Antibody mutations at the surface of a bacterial TGS domain

The site on this TGS domain-containing protein posed a mixed chemical problem. Its strands and adjoining loop placed positive and negative charges beside aromatic side chains, a methionine and exposed backbone. An antibody Fv had to cover the nonpolar patches while finding partners for the polar groups it shielded from water.

Target sequence: MTAVSPATGEGLEEVRKNLFRLLNVVRVYSKAPGKKPDLAEPFTLRRGSTVMDMAQAVHKDFAQNLKYARIWRPDKFQGQMANREQALEDGDIIELHM

Starting Fv: VH: EVQLVESGGGLVQPGGSLRLSCAASGFTFSSYFMNWVRQAPGKGLEWVANIESDGGIAYYVDSVRGRFTISRDNAKNSLYLQMNSLRAEDTAVYYCARTSIDPSGSILGHFDYWGQGTLVTVSS VL: DIQMTQSPSTLSASVGDRVTITCRASQSISSSLAWYQQKPRKAPKLLIYKASNLQSGVPSRFSGSGSGTEFTLTISSLQPDDFATYYCQQTTFLPYTFGGGTKVEIK

Predicted starting complex, target first:
């Protein structure tokens, strides 16, 4: 438990640091079919987010019409077709198919 | 009612080829991803191949990649599996199976309808 | 690839018994799991999808539960028609993989 002092603001920074440690996020990247991944514009999602959560982050029309995704992850995925409930991890490259 | 009927199984020597067919009826065939799933005698189920609804992309289990080709003809409501360079371990009943989708058209990944199967025996 | 481990491999029970079959995934698959029933020389029949949803036409004595890595199929009161082999399948990503099966024998 981090003590907080309202008078100095000391402890508020430590609360923020602890909150960030508790807020697990992952960065995932989109890829259009037949094109290179867009590594310059990641999507930041909470840890435990799924393909469906990424589709919603991209655009509501993608989420509404999503059939499946292809996923790349070093040592795990090499473009396998996955359903909308597939969990994402930091660094994943996702190709959304409608 | 949904029906899937496989044909084309038989006895073939190692290194030989066979082409399996699956005739579909009772649903809009062109809206569904289709699969082949096999079962060796006395053994469990193994997914073999999947083809997207428009025939554009196909996926294979590693043991058959490069030897088997899944294809479909949506005008004829038919699914095919061309099997080349057959091996003894390919001996199995081969099932045609439909990938289930939710109301929005998204892939669920389980198989809601199966054909009766066709037996492929690869033996000298 | 996701390994699916079923237990037990064989189960003997009497009519009216409550039967539970377990399936474990080698990694989390959320609720993307299906259960099939297969009788000798017949195709598998879908029972349960998305871990707990009963397929249309399947008797209500069948139910599924679980998420993540551990799943169960329950038959609340075993009937003579339930003699079969049961398979689980992960449905989250290709290649789809099946458990090794559980043969249910009626005493």
């Amino acid at each position: 438990m981090t003590a907080v002092s309202p008078a100095t603001g000391e402890g508020l920074e430590e609360v923020r640091k602890n909150l960030f440690r508790l807020l697990n996020v992952v960065r995932v990247y989109s890829k259009a079919p037949g094109k290179k991944p867009d590594l310059a514009e990641p999507f930041t999602l909470r840890r435990g987010s799924t393909v469906m959560d990424m589709a919603q982050a991209v655009h509501k029309d993608f989420a509404q019409n999503l059939k499946y995704a292809r996923i790349w992850r070093p040592d795990k995925f090499q473009g396998q077709m996955a359903n909308r409930e597939q969990a994402l991890e930091d660094g994943d490259i996702i190709e959304l198919h409608m | 009612e949904v029906q899937l009927v496989e044909s084309g199984g038989g006895l073939v020597q190692p290194g030989g080829s066979l082409r399996l067919s699956c005739a579909a009826s009772g649903f809009t065939f062109s809206s569904y991803f289709m699969n082949w799933v096999r079962q060796a005698p006395g053994k469990g189920l193994e997914w073999v191949a999947n083809i997207e609804s428009d025939g554009g992309i196909a996926y294979y289990v590693d043991s058959v990649r490069g030897r088997f080709t899944i294809s479909r003809d949506n005008a004829k409501n038919s699914l095919y599996l061309q099997m080349n360079s057959l091996r003894a371990e390919d001996t199995a009943v081969y099932y045609c199976a439909r990938t289930s989708i939710d109301p929005s058209g998204s892939i669920l990944g389980h198989f809601d309808y199966w054909g009766q199967g066709t037996l492929v025996t690869v033996s000298s | 690839d996701i390994q699916m481990t079923q237990s037990p491999s064989t189960l003997s029970a009497s009519v009216g018994d409550r039967v539970t079959i377990t399936c474990r995934a080698s990694q989390s698959i959320s609720s993307s799991l299906a259960w099939y029933q297969q009788k000798p020389r017949k195709a598998p029949k879908l029972l349960i999808y998305k871990a707990s949803n009963l397929q249309s036409g399947v008797p209500s004595r069948f139910s599924g539960s679980g998420s993540g890595t551990e799943f169960t199929l329950t038959i609340s009161s075993l009937q003579p028609d339930d003699f079969a082999t049961y398979y689980c399948q992960q449905t989250t990503f290709l290649p789809y993989t099946f458990g090794g099966g559980t043969k249910v024998e009626i005493k």

All structures and binding outcomes described here were computed, not measured. Numbering runs sequentially along each chain. Antibody residues are labelled heavy or light, and all others belong to the target.

In the starting model, the heavy chain met L66, K67, Y68, M81 and R84, while the light chain reached K76, F77 and much of the stretch from M81 to Q86. Each mutant was made from the best design so far and compared with it.

Mutant 1. Light T92→F came out far behind in the prediction. In CDR-L3, the threonine had hydrogen bonded to Q86 and paired backbone to backbone with N83. The mutant had no reliable placement on the target, perhaps because an aromatic ring was too bulky so near that pairing.

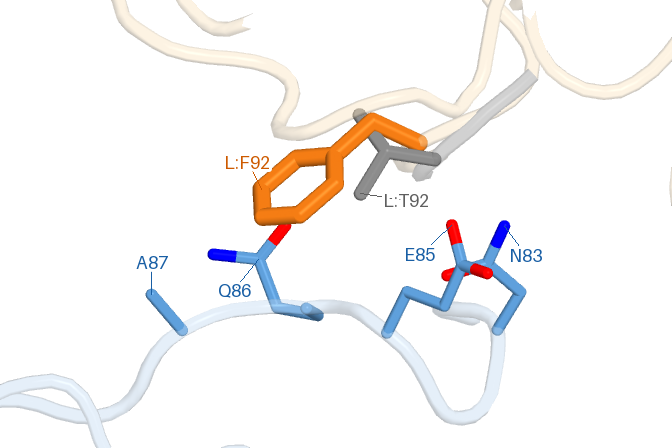
Light T92→F overlaid on the earlier pose near N83, E85 and Q86, with the old side chain gray, the new one orange and target residues blue. Each close-up shows one of several predicted models, with close polar atoms joined by dashes; the text follows the consensus of the predictions, so the two can differ.

Mutant 2. With light Q27→D, the prediction put the design well behind. This CDR-L1 glutamine had hydrogen bonded to K76. Aspartate might seem a natural partner for lysine, but it is shorter and may have lacked the reach. No dependable complex emerged to test that idea.

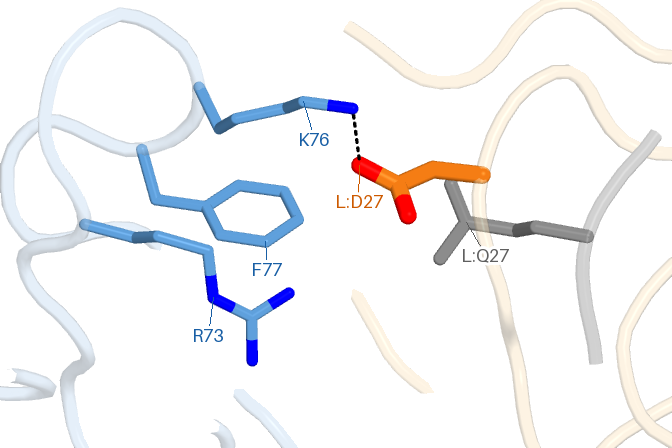
Light Q27→D near R73, K76 and F77.

Mutant 3. Heavy G105→L fell far behind in the prediction, leaving the binding mode uncertain. The glycine, in CDR-H3, had only grazed K67, so contacts explained little. Glycine permits backbone angles that other residues resist, and the loop may have needed them.

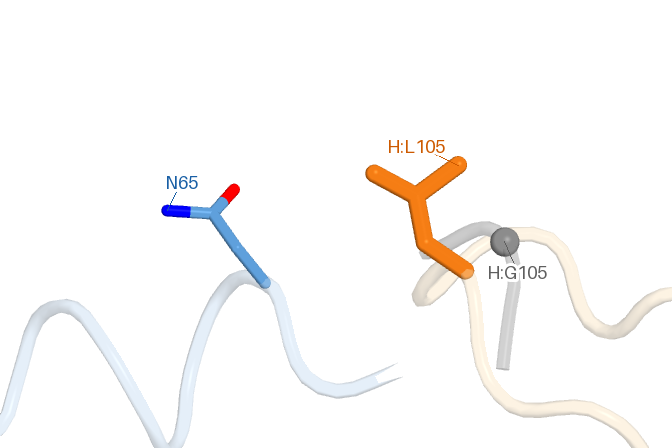
Heavy G105→L overlaid on the earlier pose near N65.

Mutant 4. Light S31→D also landed a long way behind in the prediction, with no trustworthy pose. The CDR-L1 serine had sat at the edge of E85, so the new carboxylate may have been repelled by the target's own.

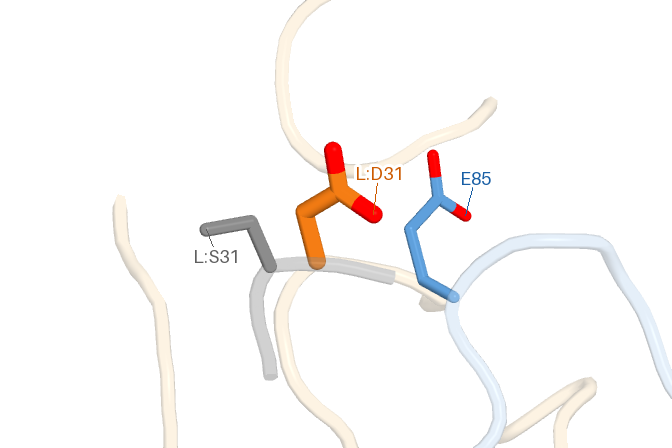
Light S31→D beside E85.

Mutant 5. Light T92→I came out ahead in the prediction and became the best design so far. Isoleucine kept the backbone pairing with N83 and traded the hydrogen bond to Q86 for packing against E85 and Q86. Nearby, light S30 now rested against E85, and light S32 added a backbone hydrogen bond to it. Isoleucine branches like threonine, and probably covered the carbon stems of these polar residues without the bulk of phenylalanine.

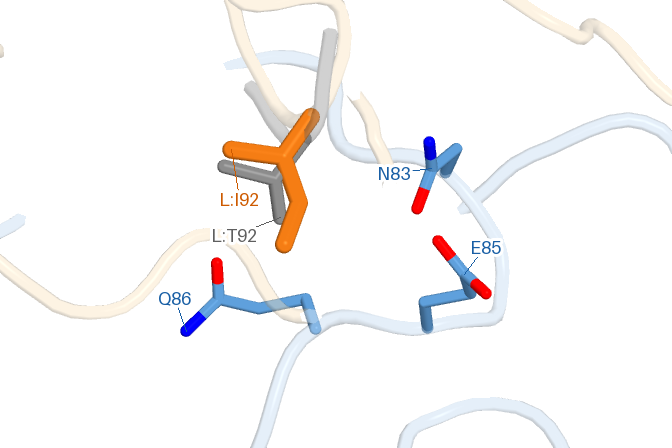
Light T92→I with N83, E85 and Q86.

Mutant 6. Heavy S53→D + heavy I107→D + light Y96→Q finished far behind in the prediction and could not be placed reliably. Heavy S53 had only brushed K67, and light Y96 had only brushed M81. Heavy I107, however, had paired with the K67 backbone and packed against K67 and Y68. A charge in that nonpolar contact was a plausible cause, though the combination isolated none.

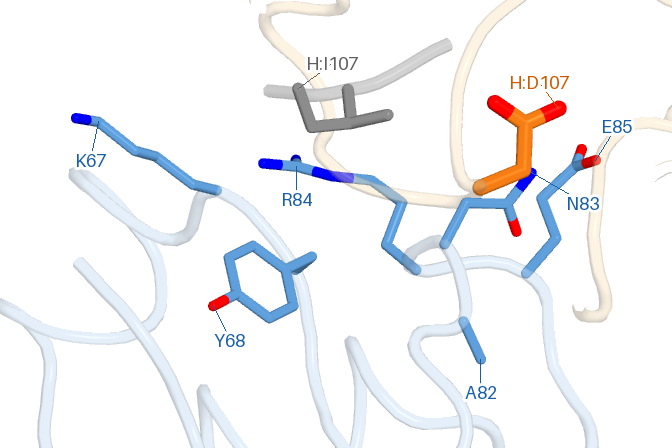
Heavy I107→D overlaid on the earlier pose near K67, Y68, N83 and R84.

Mutant 7. The prediction left light L94→Y far behind. Leucine had lain against M81 while their backbones hydrogen bonded. The tyrosine mutant found no convincing pose, which suggested too little room for a ring at this point in CDR-L3.

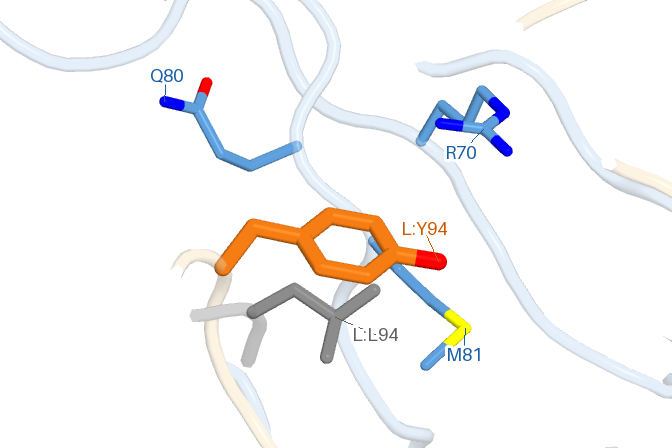
Light L94→Y near R70, Q80 and M81.

Mutant 8. Heavy G105→E came out behind by a wide margin in the prediction, without a settled pose. Glutamate offered a charge complementary to nearby K67 and R84, yet shared the fate of leucine. Such different replacements both pointed to a need for glycine's small size or flexibility.

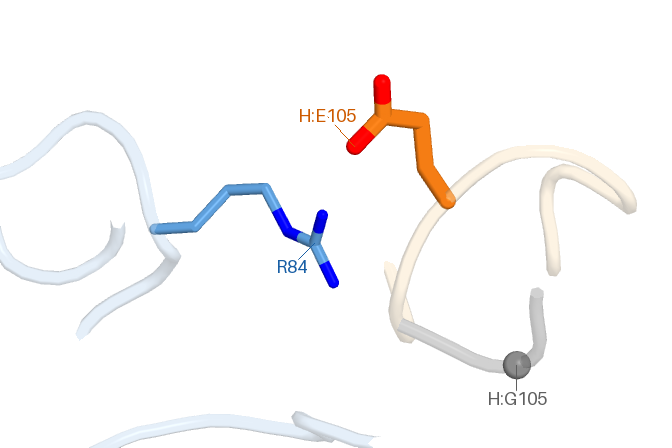
Heavy G105→E overlaid on the earlier pose near R84.

Mutant 9. Light S32→R dropped far behind in the prediction. The serine had hydrogen bonded to N83 and E85, engaging E85 through a backbone bond as well. Arginine could in principle pair with E85, but no credible complex resulted. It was probably too long for a network built around a small hydroxyl.

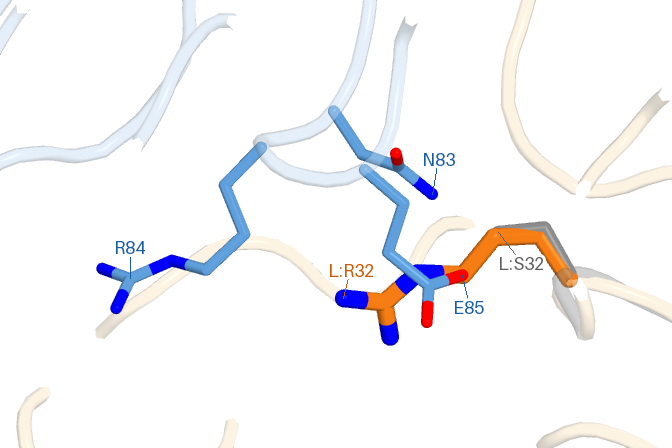
Light S32→R overlaid on the earlier pose near N83, R84 and E85.

Mutant 10. For heavy E52→I, the prediction was again far behind, and the pose was undetermined. This CDR-H2 glutamate had packed against Y68 and hydrogen bonded to it. A branched hydrocarbon may have been a poor fit where an acidic group had faced the tyrosine.

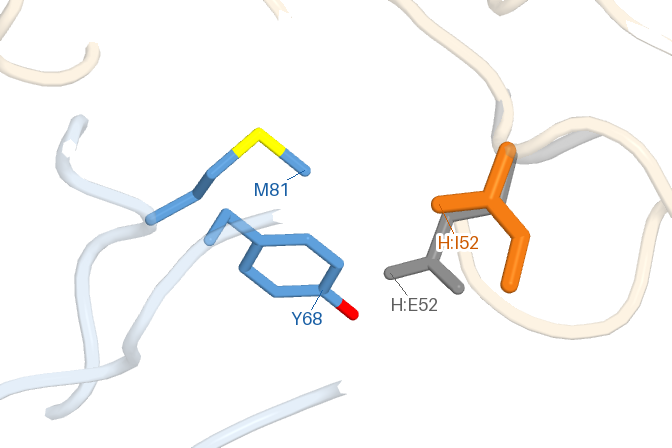
Heavy E52→I overlaid on the earlier pose near Y68 and M81.

Mutant 11. Heavy S106→T + light S32→R + light T91→V ended well behind in the prediction, with no reliable fit. Heavy S106 had hydrogen bonded to R84 and the backbone of L66 and K67, light S32 to N83 and E85, and the light T91 backbone to N83. Since the arginine alone had caused a large setback, little could be learned about its milder companions.

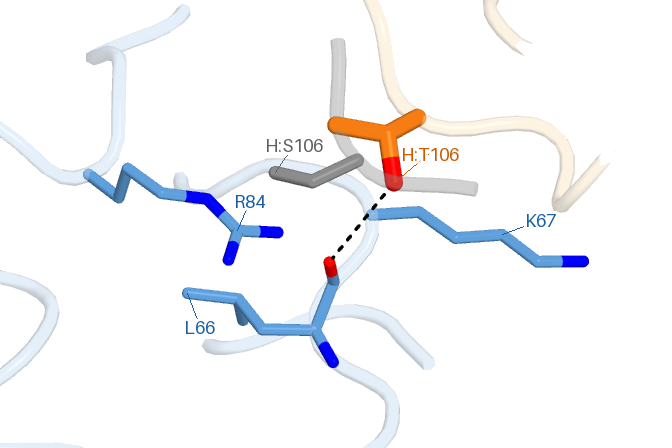
Heavy S106→T with L66, K67 and R84.

Mutant 12. Light T91→L came out far behind in the prediction and gave no firm pose. Threonine's hydrogen bond to N83 had used its backbone, which leucine also has, so the contact alone did not explain the result. The larger side chain may have shifted CDR-L3.

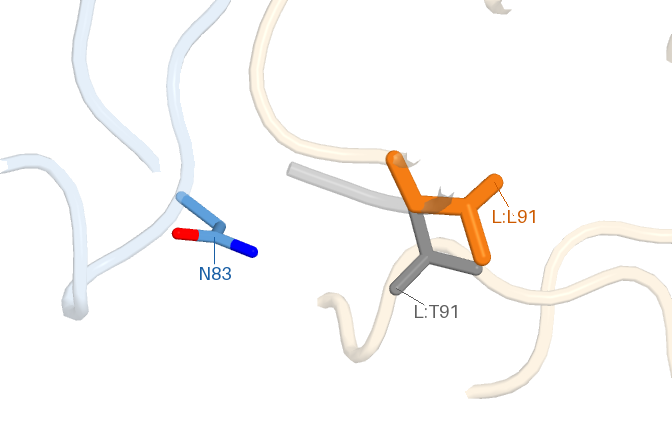
Light T91→L beside N83.

Mutant 13. Heavy S106→R + heavy L108→G + light S32→A trailed far behind in the prediction, its placement unresolved. Both serines lost their hydroxyls, one from beside L66 and K67, the other from beside N83 and E85. Heavy L108 had hardly met N83, but glycine there might have loosened CDR-H3. These effects could not be separated.

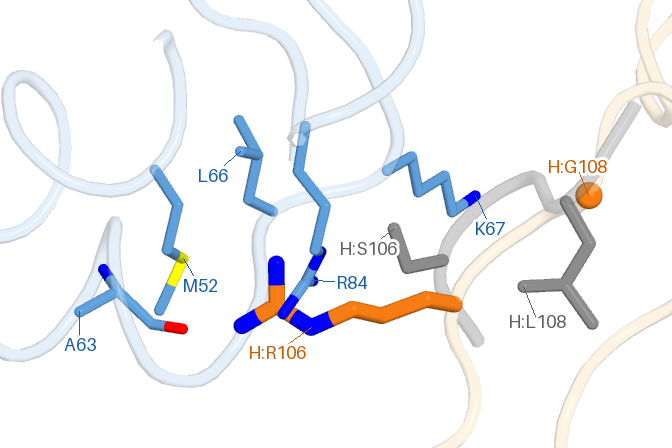
Heavy S106→R + heavy L108→G overlaid on the earlier pose near L66, K67 and R84.

Mutant 14. Light F93→I moved ahead in the prediction and was carried forward alongside light I92. Phenylalanine had packed against F77, A82 and Q86. Isoleucine kept F77 and A82 but touched Q80 instead of Q86, and light I92 gained packing against N83. The smaller, branched side chain may have let the loop settle more closely while still covering the nonpolar patch.

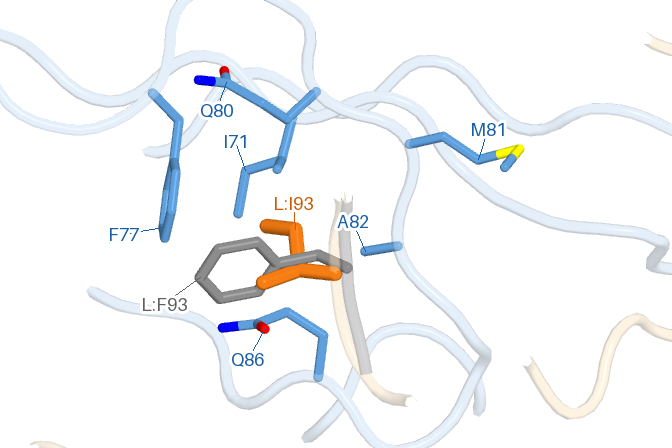
Light F93→I with F77, Q80, A82 and Q86.

Mutant 15. Heavy F33→S + heavy I107→P + light I92→V came out far behind in the prediction. Heavy F33, in CDR-H1, had covered Y68 and M81, whereas serine made no lasting contact. Proline, which has no backbone NH, still touched Y68 but lost the pairing with K67, and heavy S106 lost its bond to the K67 backbone too. Valine retained the contacts of light I92, so the heavy mutations were the likelier causes.

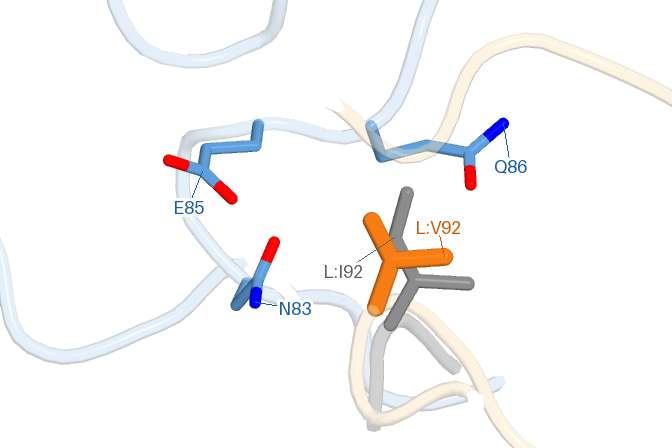
Light I92→V with N83, E85 and Q86.

Mutant 16. Heavy E52→D + heavy S53→D + light L94→T pulled ahead in the prediction, and all three mutations were kept. Heavy D53 turned a glancing contact with K67 into a salt bridge. Light T94 gave up packing against M81 but kept the backbone pairing and added a hydrogen bond to the M81 backbone. Heavy Y59 gained packing against Q80, while light I92 lost it against N83. Heavy D52 scarcely reached Y68, so the old hydrogen bond was dispensable in this combination, and mutant 10 may instead have suffered from lost charge or altered shape. No single mutation could be credited.

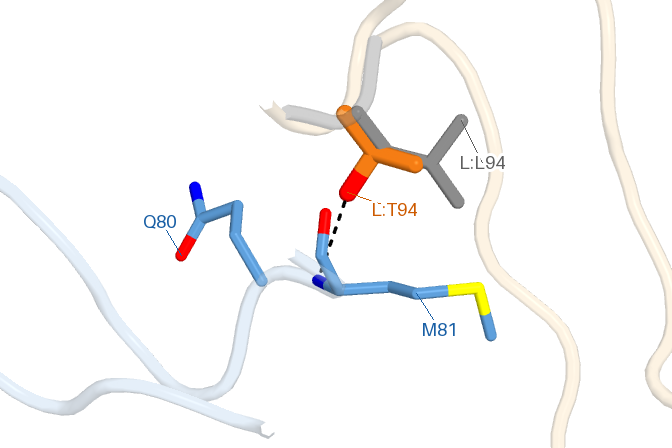
Light L94→T with Q80 and M81.

Mutant 17. Heavy S106→L + heavy I107→D + light S32→H slid far behind in the prediction, with no dependable pose. Leucine removed a hydroxyl from beside the L66 and K67 backbone, aspartate replaced packing against Y68, M81 and N83 with a charge, and histidine put a ring where serine had bonded to N83 and E85. Any of these could have contributed.

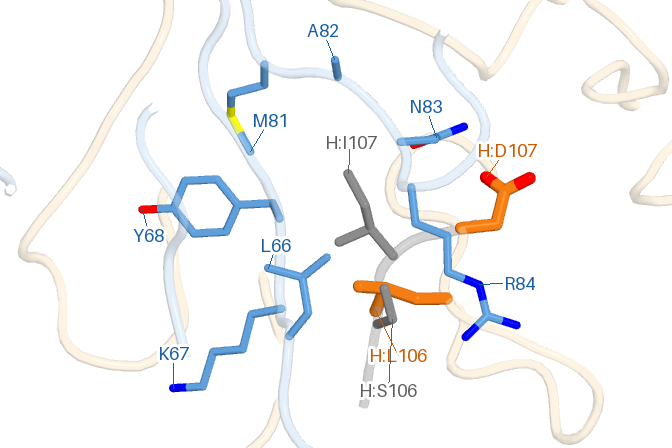
Heavy S106→L + heavy I107→D near L66, K67, Y68, M81 and N83.

The best design overall was mutant 16, carrying heavy E52→D + heavy S53→D + light T92→I + light F93→I + light L94→T. It came out far ahead of the start in the prediction, with a confidently modelled interface.

Final Fv: VH: EVQLVESGGGLVQPGGSLRLSCAASGFTFSSYFMNWVRQAPGKGLEWVANIDDDGGIAYYVDSVRGRFTISRDNAKNSLYLQMNSLRAEDTAVYYCARTSIDPSGSILGHFDYWGQGTLVTVSS VL: DIQMTQSPSTLSASVGDRVTITCRASQSISSSLAWYQQKPRKAPKLLIYKASNLQSGVPSRFSGSGSGTEFTLTISSLQPDDFATYYCQQTIITPYTFGGGTKVEIK

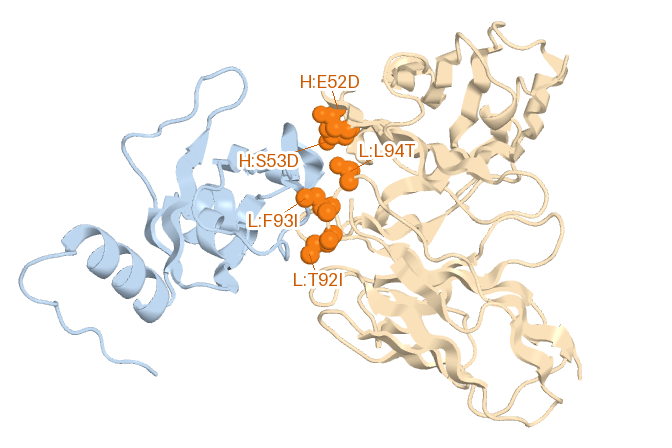
The final complex, with the target pale blue, the antibody pale orange and side chains that differ from the start as orange spheres.

The predictions favored a binder that matched this target's exposed backbone: heavy S106 and I107 along L66 and K67, and light I92 and T94 at N83 and M81. They favored compact side chains in CDR-L3, with isoleucine at light 92 against E85 and Q86, isoleucine at light 93 against F77, Q80 and A82, and threonine at light 91 and 94. In the best model, heavy F33 and I107 supplied nonpolar cover for Y68 and M81, and heavy D53 and D102 supplied acids for K67 and R84. Light Q27 offered an amide to K76, and light S32 a small hydroxyl to N83 and E85.

The predictions disfavored aromatic rings at light 92 and 94, leucine at light 91, arginine at light 32, aspartate at light 27 and 31, isoleucine at heavy 52, and both replacements of heavy G105. Changes to heavy F33, S106 and I107 also fared poorly, though only combinations were tried. An opposite charge nearby was not enough to favor a mutation, probably because the side chain also had to fit.